Designing a nanobody against a flavodoxin-like protein

The target is a flavodoxin-like domain-containing protein from Methanomassiliicoccales: MLRSIIYDSNTGNTREMAELIREGAATTGDEVYFAKVQEADPSKIAASGIVFLGCPATGKEKYTAPVKKFLFDNGGVFSGRTVYLFGSCSKGEGLWLERLAEALRALGAMLPGENLLSIYAPNDWVSDRCRDLGAVRP

The starting nanobody, numbered sequentially along its chain: QVKLEESGGGLVQAGGSLRLSCAASGRTSSILYVGWFRQTPGKERELVAAIRWADGRTHYADSVKGRFTISRDNAKSTVYLQMNSLKPEDTAVYYCAALSKTFSRAYWGPGTQVTVSS

Predicted complex (target, then binder):
């Protein structure tokens, strides 16, 4: 099956998480699509068995404008898709990812997992969690 | 579907040792990690140590490295936290948590108090 990893990143911390998820996904033998959200092909998402969507926190604990625009333009591709969320922040408990999860559920996505967050760059624990997430079995 | 039960907490003098146990029951085949977390009042839970169920790979918070050791006994479905050279700042409620292979919501034990007196 296809695993899609799409993300937005400001300071590179969420990109680092996405790359670790890609490492984990590569161990499955599944095809992997990897792109920034601004450049992501919506047809890859529609064809995916699993989608990993990454987004850093904004200053108001909201998901970023590029992610919001992607959902506005292409939200229909998420209907019936299994989605896992990840992202980085400087502090907090992941409210921006919970808001993103709510938006995705409203678009018909299934989110079976807890959101994976990192305070700043992923440490060893979060890095291993990212690799394991990328290899998650449906 | 996984149940966790901690034991071994208590009062200990600074410099002393304590061993926590976390017995897992139910669908233990679904466990990816078992971790010990701790919480003081008014603060968020923080990771203390984690062990990957299948291969025993371990992770430790910087504040406990060299003093705490996490280990497992898969035959008993039990994870241990050996805490040596205890400091007053280690005083907290310690929780065991099981993190699932499916990344569903973690299963948490009820917690056990550890108090380190000077």

All structures and effects described here are model predictions, untested by experiment.

Variant 1. What does R52N/R57N/H59A/F103R do to the starting design? Prediction: It is strongly deleterious, and the model cannot place the binder reliably. In the starting CDR2, Arg52 forms a salt bridge with target Asp132, Arg57 forms one with target Asp128, and His59 hydrogen-bonds to that same aspartate. CDR3 Phe103 rests on target Asp132 and Leu133. Losing both charge pairing and aromatic packing probably costs too much.

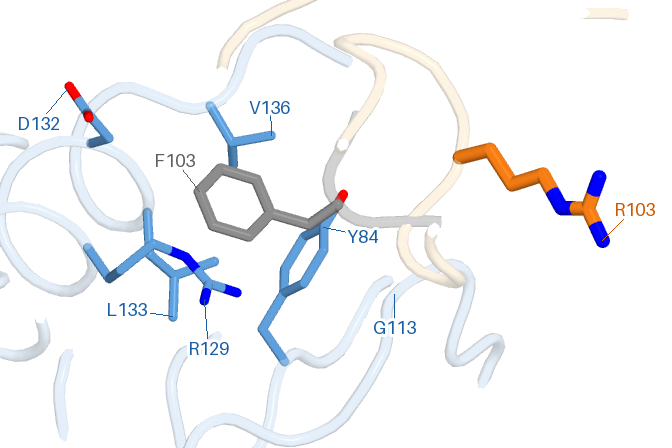
F103R overlaid on the earlier pose near target Arg129, Asp132 and Leu133, with the old side chain gray, the new one orange and target residues blue. Each close-up shows one of several predicted models, with close polar atoms joined by dashes; the text goes by what most predictions agree on, which may be fewer bonds.

Variant 2. How does R57Y/L99E/R105N/A106K compare with the starting design? Prediction: It is expected to be a weaker binder. In CDR3, Glu99 gains a salt bridge to target Arg129 and Lys106 gains one to target Glu114, which Asn105 only grazes. But Tyr57 cannot keep the salt bridge to target Asp128, binder His59 loses that residue too, and Lys106 sits near the like-charged target Arg129. The new ion pairs apparently do not repay these costs.

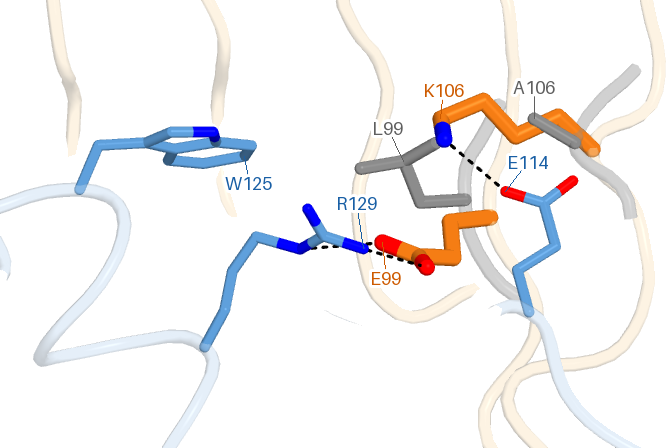
A106K and L99E with target Glu114, Trp125 and Arg129.

Variant 3. What follows from F103I/R105Q, both in CDR3? Prediction: Binding is much less likely, by the model, and no dependable pose emerges. Binder Phe103 makes a backbone hydrogen bond with target Glu114, which binder Arg105 also lies against. Isoleucine remains hydrophobic, but its branched shape may substitute poorly for a flat ring, although Gln105 could also contribute.

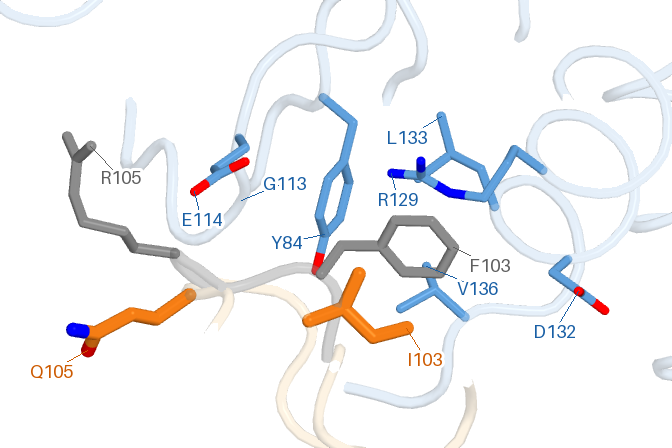
F103I and R105Q overlaid on the earlier pose near target Glu114, Asp132 and Leu133.

Variant 4. What happens with Y33V/H59G? Prediction: The pair is highly deleterious, leaving the binding mode unresolved. CDR1 Tyr33 lies against target Trp125 and Arg129 and hydrogen-bonds to target Asp132, while binder His59 covers target Asp124, Trp125 and Asp128. Valine and glycine have no side-chain hydrogen bonds to offer and probably leave this helix poorly covered.

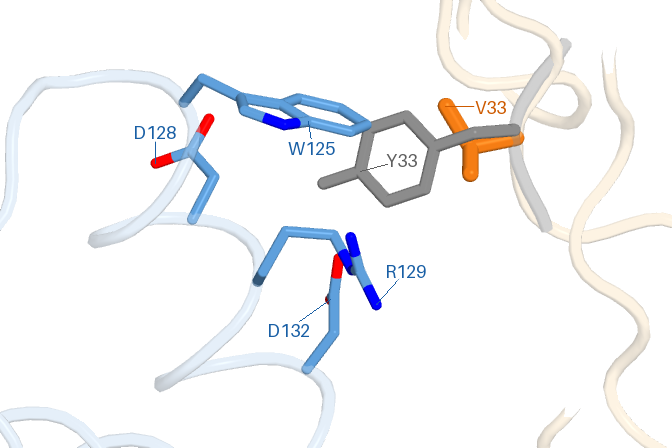
Y33V overlaid on the earlier pose near target Trp125, Arg129 and Asp132.

Variant 5. What is the effect of Y33K/A50W? Prediction: A far weaker binder is expected, with no settled pose. CDR2 Ala50 sits directly against target Trp125, where a tryptophan may not fit. Binder Lys33 would also bring a positive charge toward target Arg129. Either could explain the result.

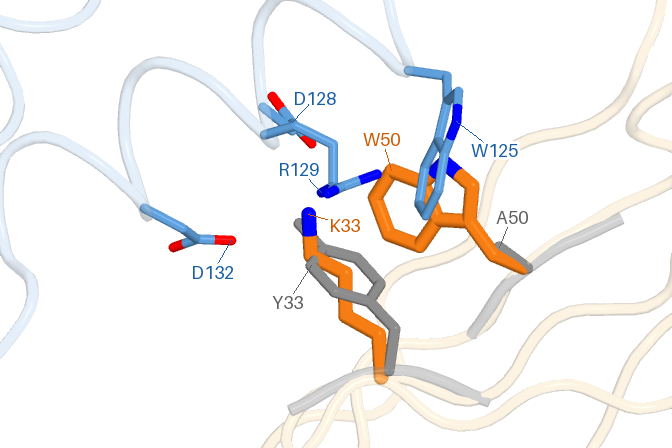
Y33K and A50W overlaid on the earlier pose near target Trp125 and Arg129.

Variant 6. How does L32A/Y33R/R52I/R105F fare? Prediction: It is far less likely to bind, and the model finds no convincing complex. Binder Leu32, Tyr33 and Arg52 all meet target Asp132, through packing, a hydrogen bond and a salt bridge respectively. All are replaced, and Phe105 removes a positive charge beside target Glu114, so the damage may have several sources.

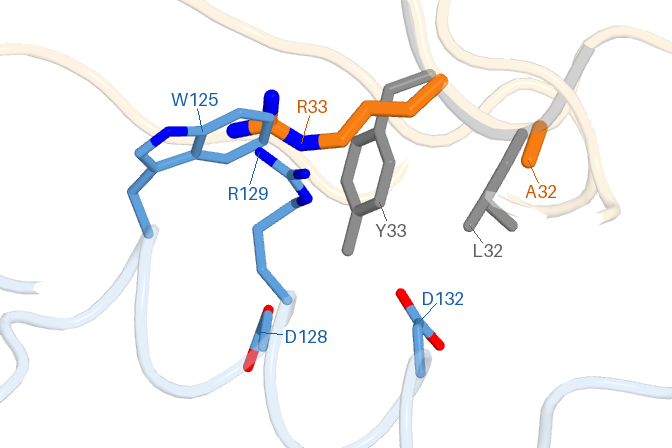
Y33R and L32A overlaid on the earlier pose near target Arg129 and Asp132.

Variant 7. What comes of R52Y/S104N? Prediction: The effect is severely deleterious, and the binder's placement becomes uncertain. Tyrosine lacks the charge that binder Arg52 pairs with target Asp132. CDR3 Ser104 only brushes the target loop from Pro112 to Glu114, so the salt bridge is the more obvious loss, though a larger residue at 104 may also fit badly.

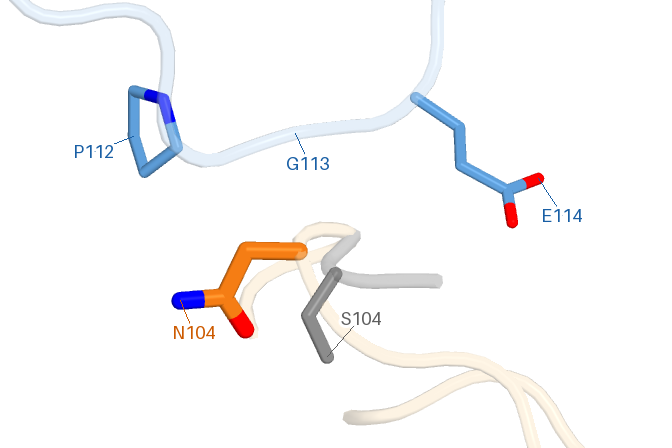
S104N overlaid on the earlier pose near target Pro112, Gly113 and Glu114.

Variant 8. What does Y33N/R52F/H59R/L99T do? Prediction: It is expected to be a weaker binder, and it adopts a different pose. Binder Phe52 now lies on target Asn123 and Trp125, and binder Arg59 pairs with target Asp124. The binder's Asn33 and Thr99 hardly reach the target, whereas Tyr33 and Leu99 both lay against target Trp125 and Arg129. The new contacts seem a poor exchange for the original ones.

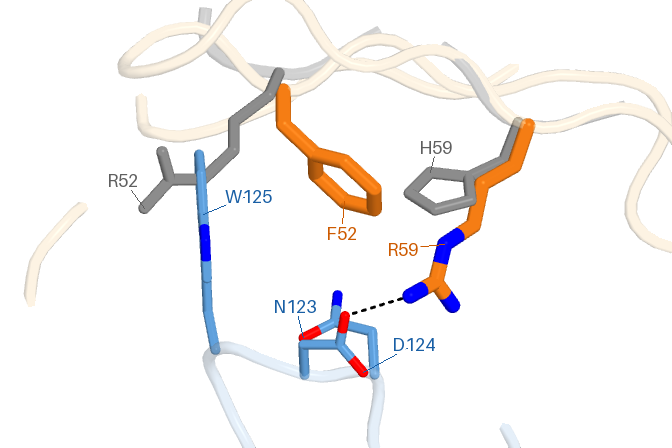
H59R and R52F with target Asn123, Asp124 and Trp125, the old binder overlaid on the new pose.

Variant 9. How does Y33D/T102N/R105K/A106S compare with the starting design? Prediction: It is strongly beneficial and becomes the best design so far. Binder Asp33 gives up tyrosine's hydrogen bond to target Asp132 but hydrogen-bonds to target Trp125 and forms a salt bridge with target Arg129. Binder Ser106 keeps the backbone hydrogen bond to target Glu114 and adds another through its hydroxyl. Asn102 and Lys105 make only glancing contact, and binder His59 shifts from target Asp128 toward Asn123. Better polar pairing at 33 and 106 is a plausible cause, but neither substitution is tested alone.

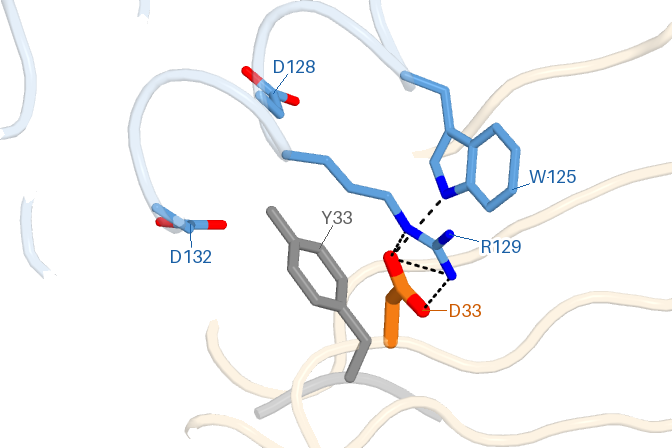
Y33D with target Trp125, Asp128, Arg129 and Asp132.

Variant 10. Starting from variant 9, what does D33F/A50H/H59V/S104R do? Prediction: A much weaker binder is expected, with no reliable pose. Phenylalanine cannot reproduce the polar bonds of binder Asp33 to target Trp125 and Arg129. His50 may crowd that tryptophan, Val59 may cover it less well than histidine, and Arg104 adds bulk beside the target's Pro112 loop.

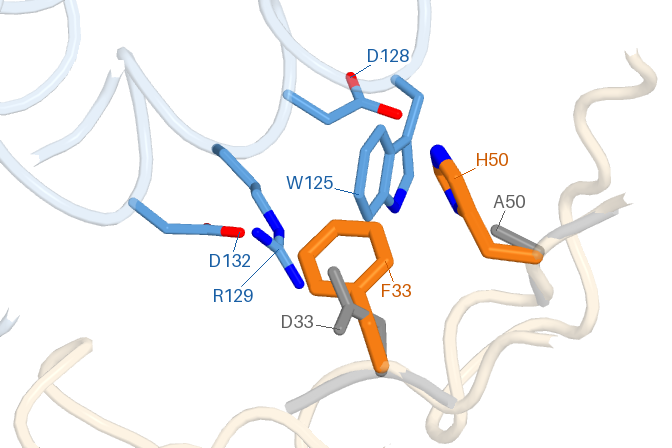
D33F and A50H overlaid on the earlier pose near target Trp125 and Arg129.

Variant 11. What happens when T28I/L32Y is made in CDR1 of variant 9? Prediction: It is beneficial, and this is now the best design so far. Leu32 simply lay against target Asp132, whereas Tyr32 hydrogen-bonds to it and also packs against target Arg129. Framework Phe37 and Glu44 gain contact with target Trp125 and Lys91, respectively. Position 28 has no lasting target contact before or after, so Tyr32 is the likelier source of the gain.

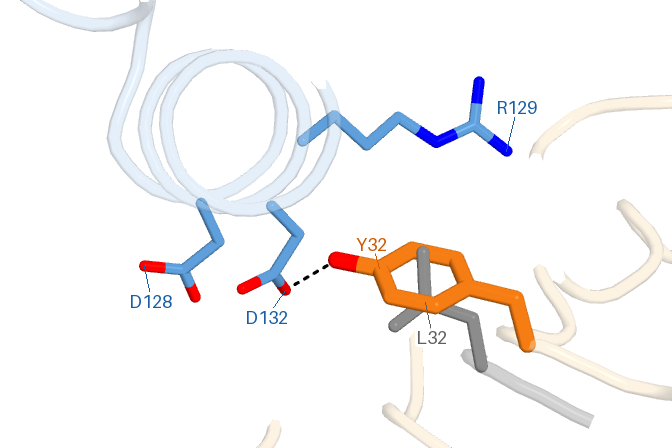
L32Y with target Asp128, Arg129 and Asp132.

Variant 12. How does variant 11 respond to Y32F/V34T/N102D/S104T? Prediction: Binding becomes far less likely, and the model settles on no pose. Binder Phe32 keeps the ring but lacks the hydroxyl that bonds to target Asp132. Asp102 puts a charge where binder Asn102 rests on the nonpolar target Val136. The binder's Val34 and Ser104 make little or no target contact, but their replacements could alter loop shape, so the hydroxyl cannot be singled out.

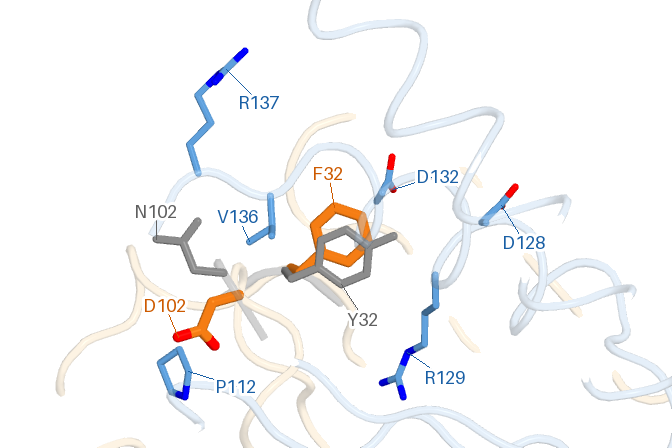
Y32F and N102D overlaid on the earlier pose near target Asp132, Val136 and Arg137.

Variant 13. What does L99G/K105R do to the best design so far? Prediction: It is very deleterious, with no trustworthy complex. Binder Leu99 now packs against target Glu114 and Arg129, and glycine would leave a gap and loosen CDR3. Lys105 only skims target Glu114, and the starting design accommodates arginine there, which points to Gly99 as the likelier cause.

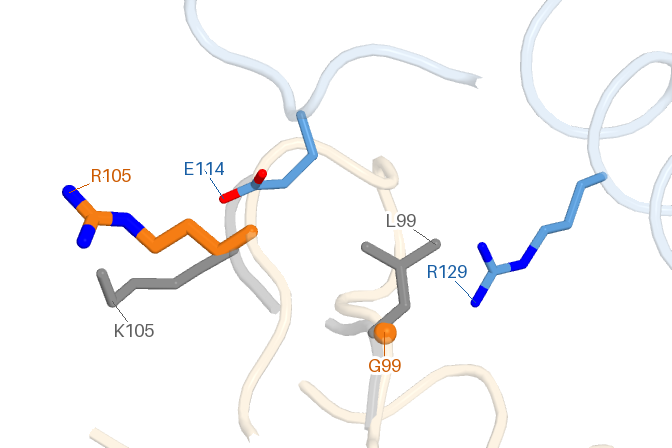
K105R and L99G overlaid on the earlier pose near target Glu114 and Arg129.

Variant 14. What is the result of Y32K/F103Q? Prediction: The model expects a far weaker binder and cannot position it with confidence. The binder's Tyr32 and Phe103 both lie against target Arg129 and Asp132, with Phe103 also reaching target Leu133. Flexible polar side chains probably cannot replace this aromatic packing, and Lys32 may be repelled by the arginine.

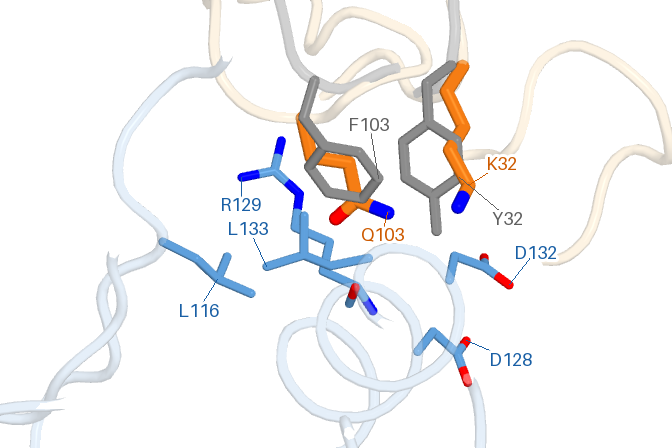
F103Q and Y32K overlaid on the earlier pose near target Arg129, Asp132 and Leu133.

Variant 15. How does D33Y/H59I/S104D/S106K fare? Prediction: It is much less likely to bind, and its pose is undetermined. Restoring Tyr33, which the starting design accommodates, forfeits the salt bridge to target Arg129. Ile59 replaces the ring lying on target Asn123 and Trp125. Binder Asp104 would approach the like-charged target Glu114, and Lys106 may again sit near target Arg129. These costs cannot be separated.

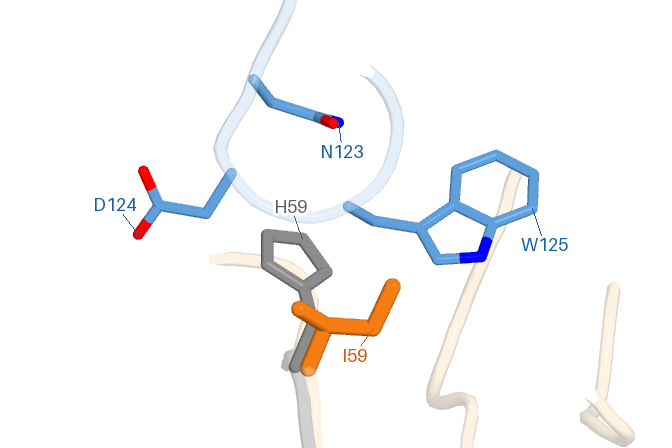
H59I overlaid on the earlier pose near target Asn123, Asp124 and Trp125.

Variant 16. What follows from A50F/R57D/N102T/S104N? Prediction: The combination is strongly deleterious and yields no clear binding mode. Binder Asp57 would turn a salt bridge with target Asp128 into repulsion, and Phe50 may crowd target Trp125. Thr102 merely restores the starting residue, while Asn104 also appears in the unfavorable variant 7, again with other changes.

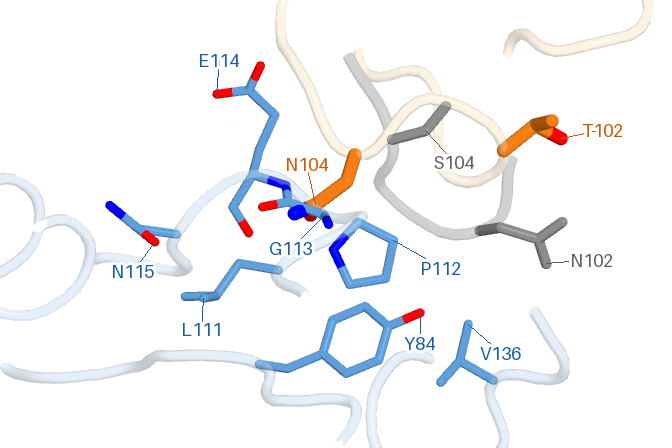
S104N and N102T overlaid on the earlier pose near target Pro112, Glu114 and Val136.

The best design overall is variant 11, carrying T28I/L32Y/Y33D/T102N/R105K/A106S. It has a confidently modelled interface and is expected to be a much stronger binder than the starting design.

Its sequence is: QVKLEESGGGLVQAGGSLRLSCAASGRISSIYDVGWFRQTPGKERELVAAIRWADGRTHYADSVKGRFTISRDNAKSTVYLQMNSLKPEDTAVYYCAALSKNFSKSYWGPGTQVTVSS

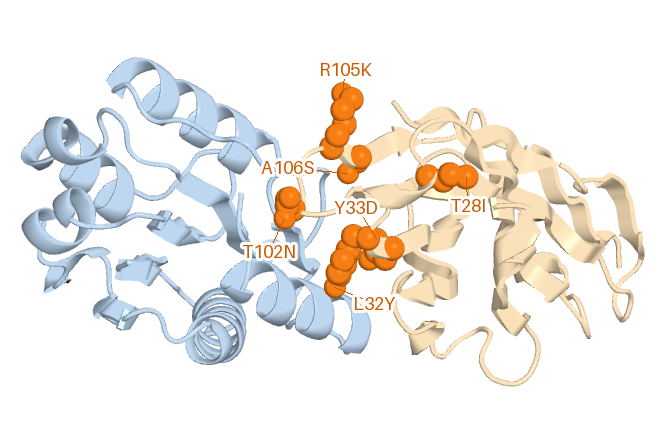
The final complex, with the target pale blue, the binder pale orange and side chains that differ from the start as orange spheres.

The predictions favor a binder that matches the alternating charges of the target helix bearing Asp128, Arg129 and Asp132. On the binder, that means arginines at 52 and 57 for the aspartates, Asp33 for the arginine and neighboring Trp125, and Tyr32 for both packing and a hydrogen bond. They favor a small residue at binder position 50, with Phe37, Leu47 and His59 surrounding target Trp125. In CDR3 they favor Leu99 and Phe103 for packing, Asn102 against target Val136, and a small polar Ser106, with the backbone at 103 and 106 hydrogen-bonding to target Glu114.

The predictions disfavor removing the CDR2 arginines, enlarging binder positions 50 or 104, trimming Leu99, replacing the rings at 59 or 103, and bringing positive charge near target Arg129. Because every variant combines substitutions, these preferences are inferred from patterns rather than established one position at a time.